Scientist: The binder covers a largely hydrophobic, helical face of FliT, a flagellar protein from Hydrogenovibrio, with polar and charged side chains along its edges.

The target sequence is: MDNQVVQCLHHSKLMLMHAENQEWEEFIELHPVWEDEIGKCFVGITPQEDAEALASILVELIADVDKIQGLIKSRMSEIENNFSRVIQQQKAMNSYLK

The starting design, a 75-residue minibinder, is: LAEEYKKEFEEAKKEAEKAGLKPEESPDYRKVAEKHSELIEMLKKAGPEDKEIVEVGIRSVLALLRAVLAIQASQ

In silico complex, binder last:
């Protein structure tokens, strides 16, 4: 297995770890590196045996991104809920001071 | 910006079809397409704090689309 393929998979798992730990700045910073690696890994695939190995890795990459997408959804819900709570706290405070 | 990402996905799909590929026959393509569609809807709903993160998700899926199509073309 090519070193570049190992790096692609390693970095997708690091991005997933950052998302799991809510380290979104690190997640954003790592993405361009991973995107570049993906572009290099899957270019010019000619030997059929290499294609089968790459197809197996692609399944794992898709699974990692699927998990990341779920974590992004969770972040969006959490931020939306916090916004609602802050607004209600502000309204309650204003009513109390009146 | 959501429309630009949708266009990029469809253009890649159409190029593959012109080359004789049948993307929808790949389970990986179908999953990637589903995720792309979900992320586009998420981008439309994203507040300012979330837009960059959702865009990273969309770009990740677009990179995987190109990988799926490259594997399909190699077979």
């Amino acid at each position: 297995m090519d070193n570049q393929v190992v790096q692609c998979l390693h970095h997708s798992k690091l991005m997933l770890m950052h998302a799991e730990n809510q380290e979104w700045e690190e997640f954003i910073e790592l993405h361009p590196v991973w995107e570049d690696e993906i572009g290099k890994c899957f270019v010019g695939i000619t030997p059929q045996e290499d294609a089968e190995a790459l197809a197996s890795i692609l399944v794992e990459l898709i699974a990692d991104v699927d998990k990341i997408q779920g974590l992004i959804k969770s972040r969006m819900s959490e931020i939306e809920n916090n916004f609602s709570r802050v607004i209600q706290q502000q309204k309650a405070m204003n009513s109390y001071l009146k | 910006l959501a429309e630009e990402y949708k266009k990029e996905f469809e253009e890649a799909k159409k190029e593959a079809e012109k080359a004789g590929l049948k993307p929808e026959e790949s389970p990986d393509y179908r999953k990637v397409a589903e995720k792309h569609s979900e992320l586009i809807e998420m981008l439309k709903k994203a507040g300012p704090e979330d837009k960059e993160i959702v865009e990273v998700g969309i770009r990740s899926v677009l990179a995987l689309l190109r990988a799926v199509l490259a594997i399909q073309a190699s077979q």

Colleague: The binder lays its second and third helices across that face. All structures and outcomes here are computed predictions, and real binding may differ. Each round is compared with the parent sequence, the best design so far, which is replaced only when a variant improves on it.

Scientist: Do the binder substitutions M42L, L64I and I71Q weaken or strengthen the predicted grip?

Colleague: They weaken it. On the binder's third helix, I64 keeps the leucine's contacts, but Q71 loses target F42, I45 and L54, retaining only A55. A polar amide probably suits that hydrophobic patch poorly. On the second helix, L42 also loses target I72, so the cost may be shared.

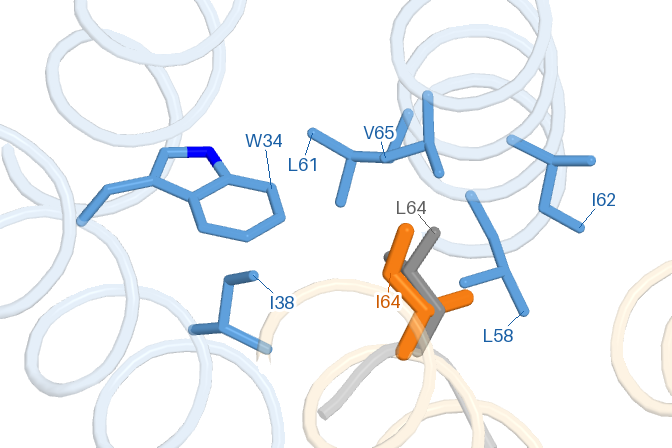
Binder L64I near target W34, L61, I62 and V65, with the old side chain gray, the new one orange and target residues blue. Throughout, dashed lines are the polar contacts of just the one model drawn; some don't hold up in repeat predictions, and the text doesn't count them.

Scientist: How does the variant with E52Y, S60Q and V68I compare with the parent sequence?

Colleague: Its predicted affinity matches closely. Binder Q60 still lies against target W34 and V65 but lacks the serine's hydrogen bond to H31, which suggests that bond is not essential. Binder Y52 only grazes target I28, and binder I68 meets target L58 as the valine does.

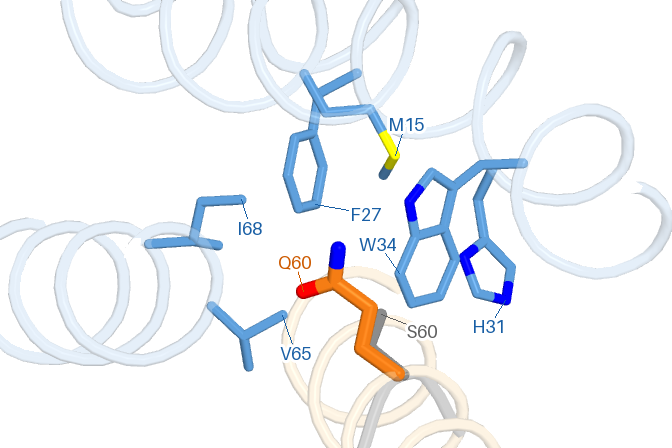
Binder S60Q near target H31, W34 and V65.

Scientist: Do A46R, I53L and A67M make a weaker or stronger partner?

Colleague: A weaker one, in the prediction, although all three add contacts. Binder R46, in a loop, forms a salt bridge with target E80, binder L53 adds target F27 and M76, and binder M67 adds target L54 and L61. Meanwhile, binder E49 and D50 lose their bonds to target R75. The helix may sit differently, but the contacts identify no single cause.

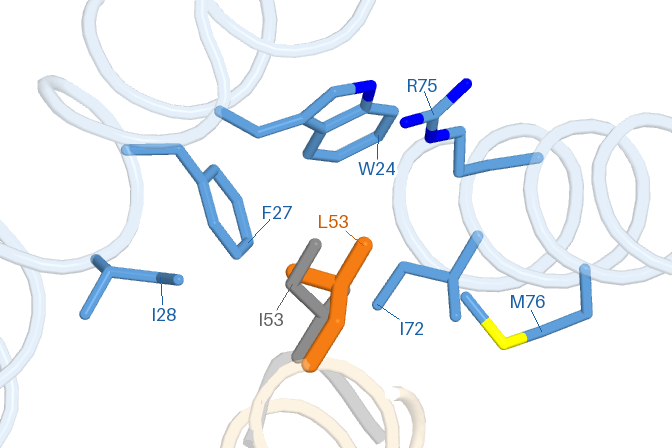
Binder I53L near target W24, F27, I28, I72, R75 and M76.

Scientist: Might G57Y, A67L and S74Q be expected to bind more poorly?

Colleague: Yes, far more poorly. Binder G57 only skims target I72, whereas the tyrosine pushes in among M15, F27, V65, I68, Q69 and I72. Nearby binder V56, S60 and L64 each lose a contact, suggesting that the ring props the helix away. Binder L67 also shifts from target F42 and L58 to I38 and C41, and binder Q74 leaves target I45.

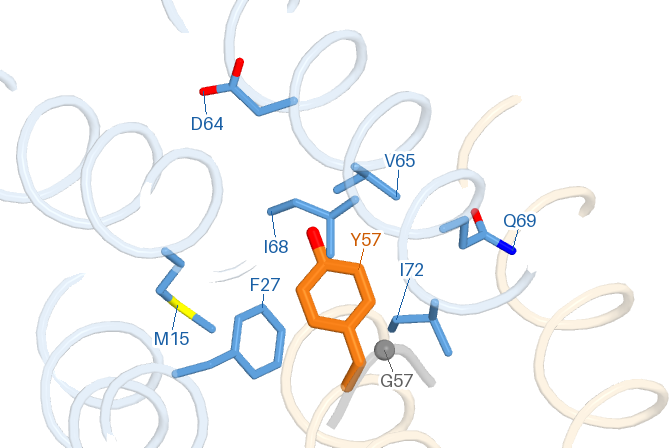
Binder G57Y near target M15, F27, V65, I68, Q69 and I72.

Scientist: What do D28L, K35L and I71V do to the grip?

Colleague: They are predicted to strengthen it, and this becomes the parent sequence. Binder D28, on the second helix, touches only target I62, while leucine also reaches L58 and V59, plausibly a better match for that nonpolar surface. Binder L35 gives up the salt bridge to target D66, but binder K31 takes it over. Binder V71 trades target L54 for L58. No one substitution can claim the gain.

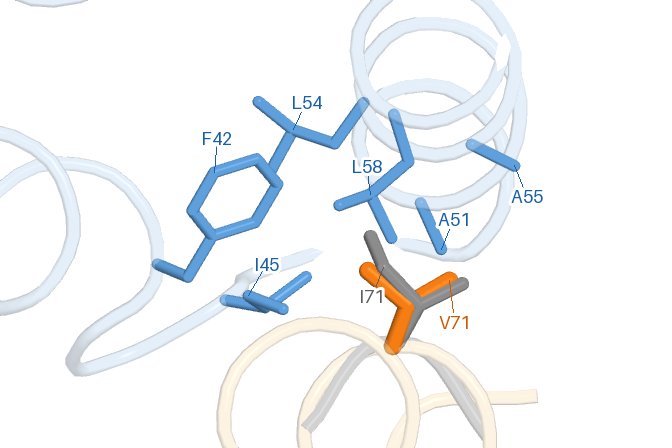
Binder I71V near target F42, I45, L54, A55 and L58.

Scientist: How do L21V, K44E and V71L measure up against this new parent sequence?

Colleague: They are about level in predicted affinity. Binder positions 21 and 44 make no lasting contact with the target. Binder L71 loses target F42 but gains A51 and L54, so the patch seems to accept another aliphatic side chain.

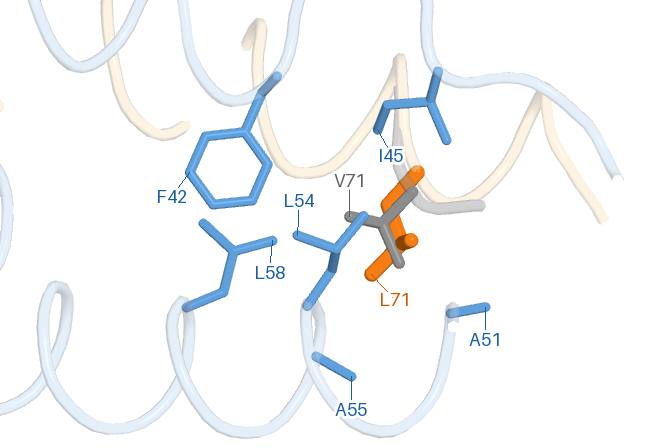
Binder V71L near target F42, I45, A51, L54, A55 and L58.

Scientist: Is the variant with V32A, S60D and L64V a weaker or stronger partner?

Colleague: Weaker, the prediction suggests. Binder A32 hardly reaches target I62, and binder V64 loses target L61 and V65, so the shorter side chains probably leave gaps. Binder D60 keeps the hydrogen bond to target H31, though its charge beside W34 and V65 may be costly.

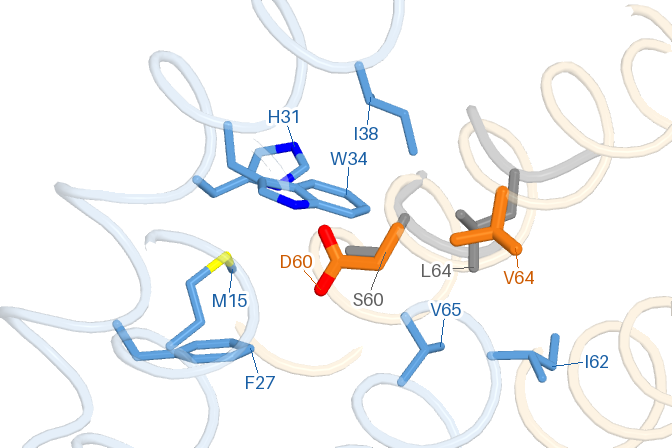
Binder L64V and S60D near target H31, W34, I62 and V65.

Scientist: Should we expect poorer binding from E38D, L39F and R59S?

Colleague: No, it should be similar. Binder D38 swaps a hydrogen bond to target Q69 for a salt bridge to K73, and binder F39 adds target I72. Binder S59 loses the arginine's salt bridge to target E35. These gains and losses along the edge may cancel.

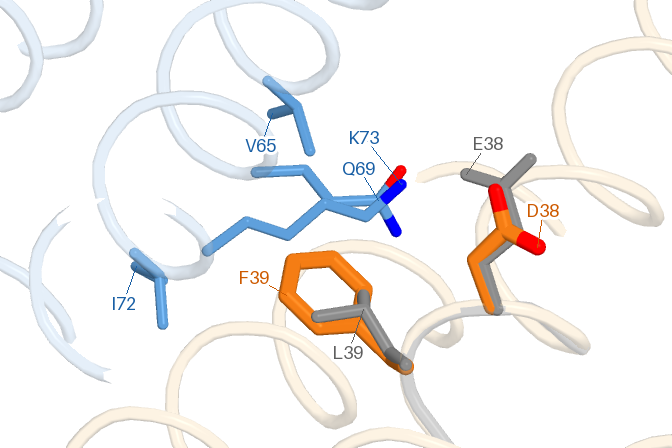
Binder L39F and E38D near target Q69, I72 and K73.

Scientist: Do M42L, S60P and V71L loosen or tighten the hold?

Colleague: They loosen it in the prediction. Binder L42 loses target Q69 and I72, and binder P60 loses target H31 and V65. Proline also lacks the backbone hydrogen that a helix needs. Binder L71 slips off target F42 and I45, but since V71L is tolerated in round six, the other two are likelier causes.

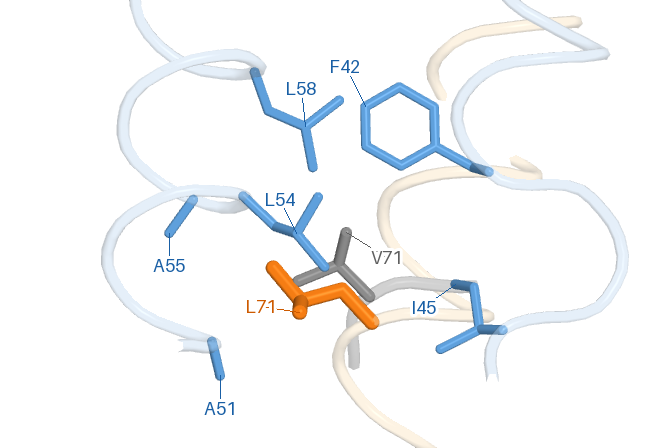
Binder V71L near target F42, I45, A51, L54, A55 and L58.

Scientist: Where do K31Y, I53W and V71Y stand relative to the parent sequence?

Colleague: They fall short in predicted affinity. Binder Y31 replaces the salt bridge to target D66 with a hydrogen bond, and binder W53 gains no partners for its added bulk. Binder Y71 bonds to the backbone of target A51 but leaves F42 and I45. Binder A67 and V68 both lose target L58, perhaps because that ring displaces the helix.

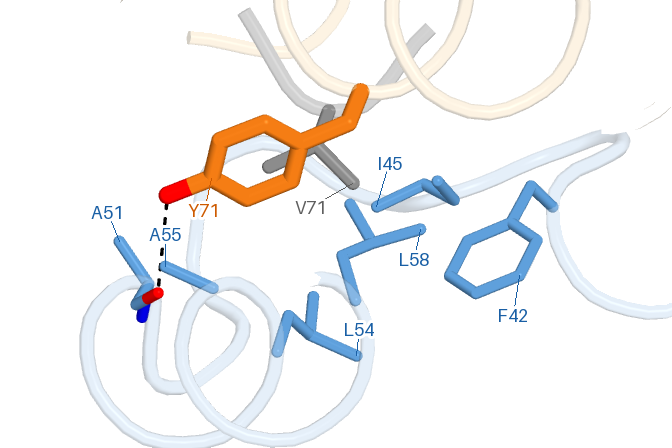
Binder V71Y near target F42, I45, A51, L54, A55 and L58.

Scientist: Would E49T, L64R and S74K give a weaker or stronger partner?

Colleague: A weaker one is predicted. Binder R64 keeps the leucine's neighbors and adds hydrogen bonds to target S12 and the L61 backbone, but it brings a charge into hydrophobic surroundings, which is probably expensive. Binder S60 loses its hold on target H31, W34 and V65. In addition, binder T49 loses target I79, and binder K74 loses target I45.

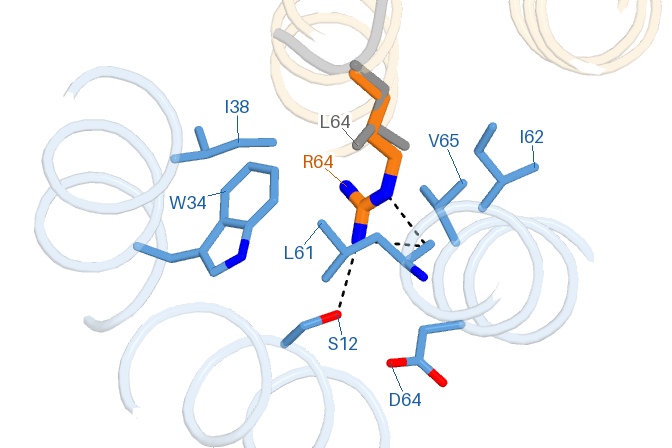
Binder L64R near target S12, W34, L61, I62 and V65.

Scientist: Might K45L, D50S and S74M be expected to reduce binding?

Colleague: No, little change is expected. Binder position 45 only brushes target M76 either way. Binder S50 loses the salt bridge to target R75, while binder M74 extends beyond target I45 to E49, A51 and L54. Either these changes offset each other or neither matters much.

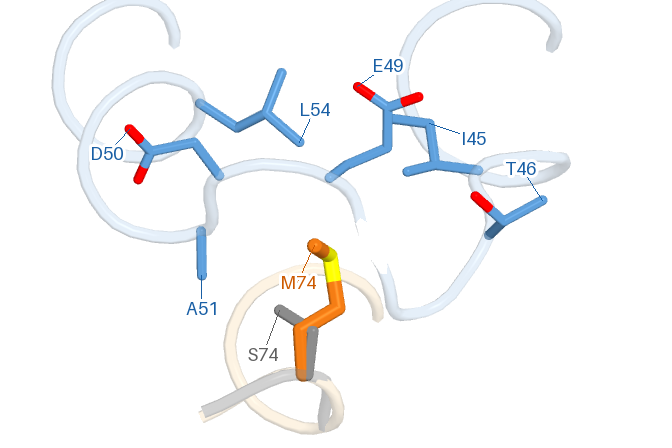
Binder S74M near target I45, E49, A51 and L54.

Scientist: Do L35K, A46M and R59T weaken or strengthen the grip?

Colleague: They weaken the modelled grip. Restoring binder K35 restores its salt bridge to target D66, but binder K31 loses its own, so the two lysines seem to compete for one carboxylate. Binder M46 settles against target M76, and binder T59 trades the salt bridge to target E35 for a hydrogen bond to H31. The result is consistent with leucine being preferable at 35, without isolating it.

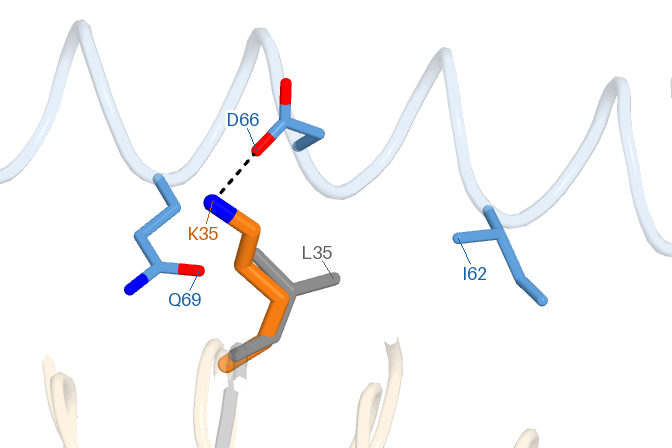
Binder L35K near target I62, D66 and Q69.

Scientist: How does the variant with H36F, S37D and L62I compare with the parent sequence?

Colleague: The predicted affinities are close. None of these binder positions engages the target steadily, before or after, which probably explains the tolerance.

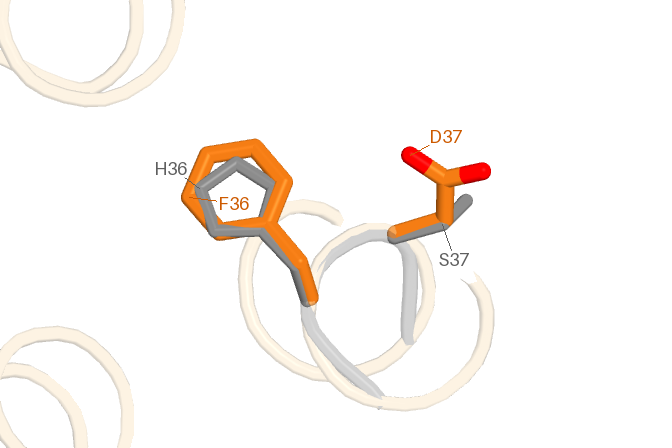
Binder H36F and S37D, with no target residue close enough to draw.

Scientist: Do L1S, K44E and S74A make a weaker or stronger partner?

Colleague: A stronger one, according to the prediction, and it becomes the parent sequence. The contacts do not explain why: binder positions 1 and 44 have no steady target partner, and binder A74 rests on target I45 just as the serine does. Alanine favors helices and may steady the end of this one, but that is conjecture.

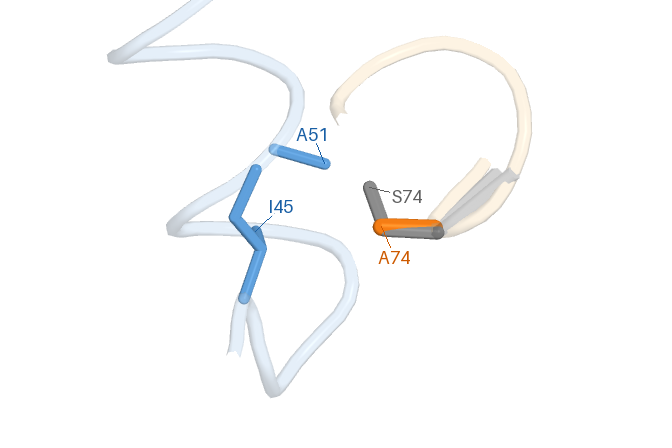
Binder S74A near target I45 and A51.

Scientist: Might D50Y, V56F and V71W be expected to bind more poorly?

Colleague: Yes, poorer binding is expected. Binder Y50 replaces the salt bridge to target R75 with a hydrogen bond, and binder F56 exchanges target F27 for I28. Binder W71, like the earlier tyrosine, bonds to the backbone of target A51 and abandons F42 and I45. The rings may be too large for these sites.

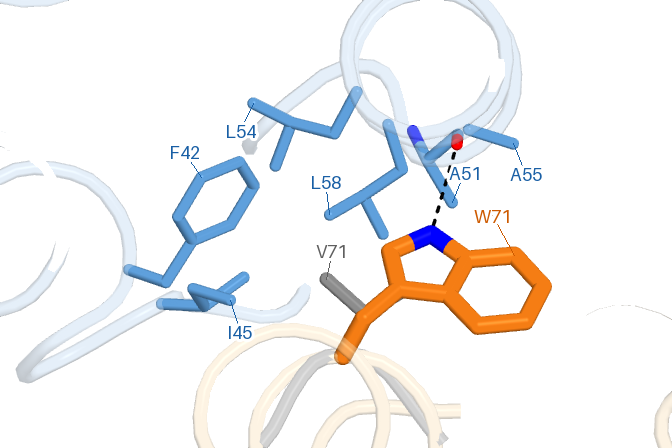
Binder V71W near target F42, I45, A51, L54, A55 and L58.

Scientist: Do S60P, A63S and A67L tighten or loosen the hold?

Colleague: They are predicted to loosen it. Binder P60 again loses target H31 and V65, and binder L64 again loses target W34, suggesting that proline distorts the helix. Binder S63 makes firmer contact with target I38, while binder L67 finds no partners beyond the alanine's.

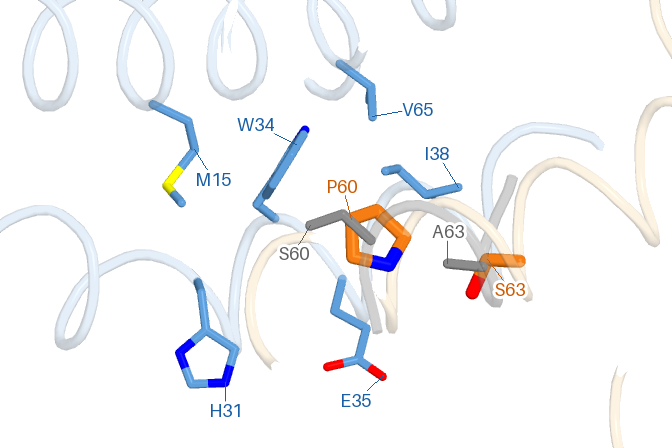
Binder S60P and A63S near target H31, W34, I38 and V65.

Scientist: Which design is best overall?

Colleague: The one from round fifteen, carrying L1S, D28L, K35L, K44E, I71V and S74A. It is predicted to bind far better than the starting design, with a confidently modelled interface.

Its sequence is: SAEEYKKEFEEAKKEAEKAGLKPEESPLYRKVAELHSELIEMLEKAGPEDKEIVEVGIRSVLALLRAVLAVQAAQ

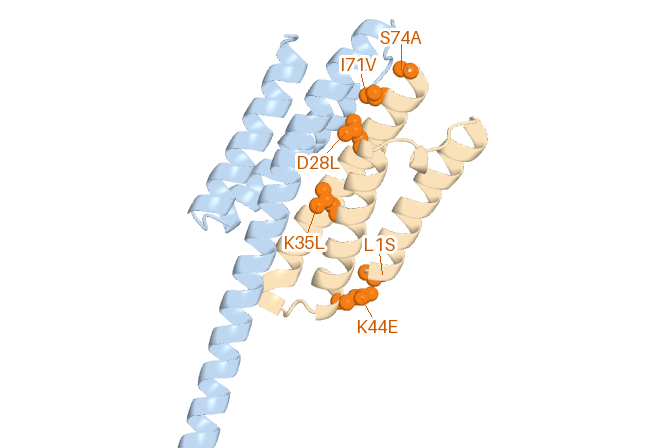
The final complex, with the target pale blue, the binder pale orange and side chains that differ from the start as orange spheres.

Scientist: What does this target want from a binder?

Colleague: The predictions favor modest aliphatic side chains along the binder's third helix: I53 against target W24, I28 and I72, L64 against target W34, L61, I62 and V65, and valine or leucine at 71 in the target patch around I45, A55 and L58. Small residues appear to suit binder positions 57, 60 and 67, though glutamine is tolerated at 60. Alanine is favored at 74, where methionine also fits.

On the second helix, they favor binder L28 and V32 over target I62, binder M42 reaching target I72 and M76, and binder K31 pairing with target D66, with leucine beside it at 35. Polar contacts at the edges, including those to target R75, seem more negotiable.

Because the substitutions come in groups, the warnings are inferences too. The predictions disfavor a large ring at binder position 57, aromatic or polar residues at 71, proline at 60, a charge at 64, and shorter side chains at 32 and 64. Extra contacts do not appear to help when they come at the expense of the existing fit.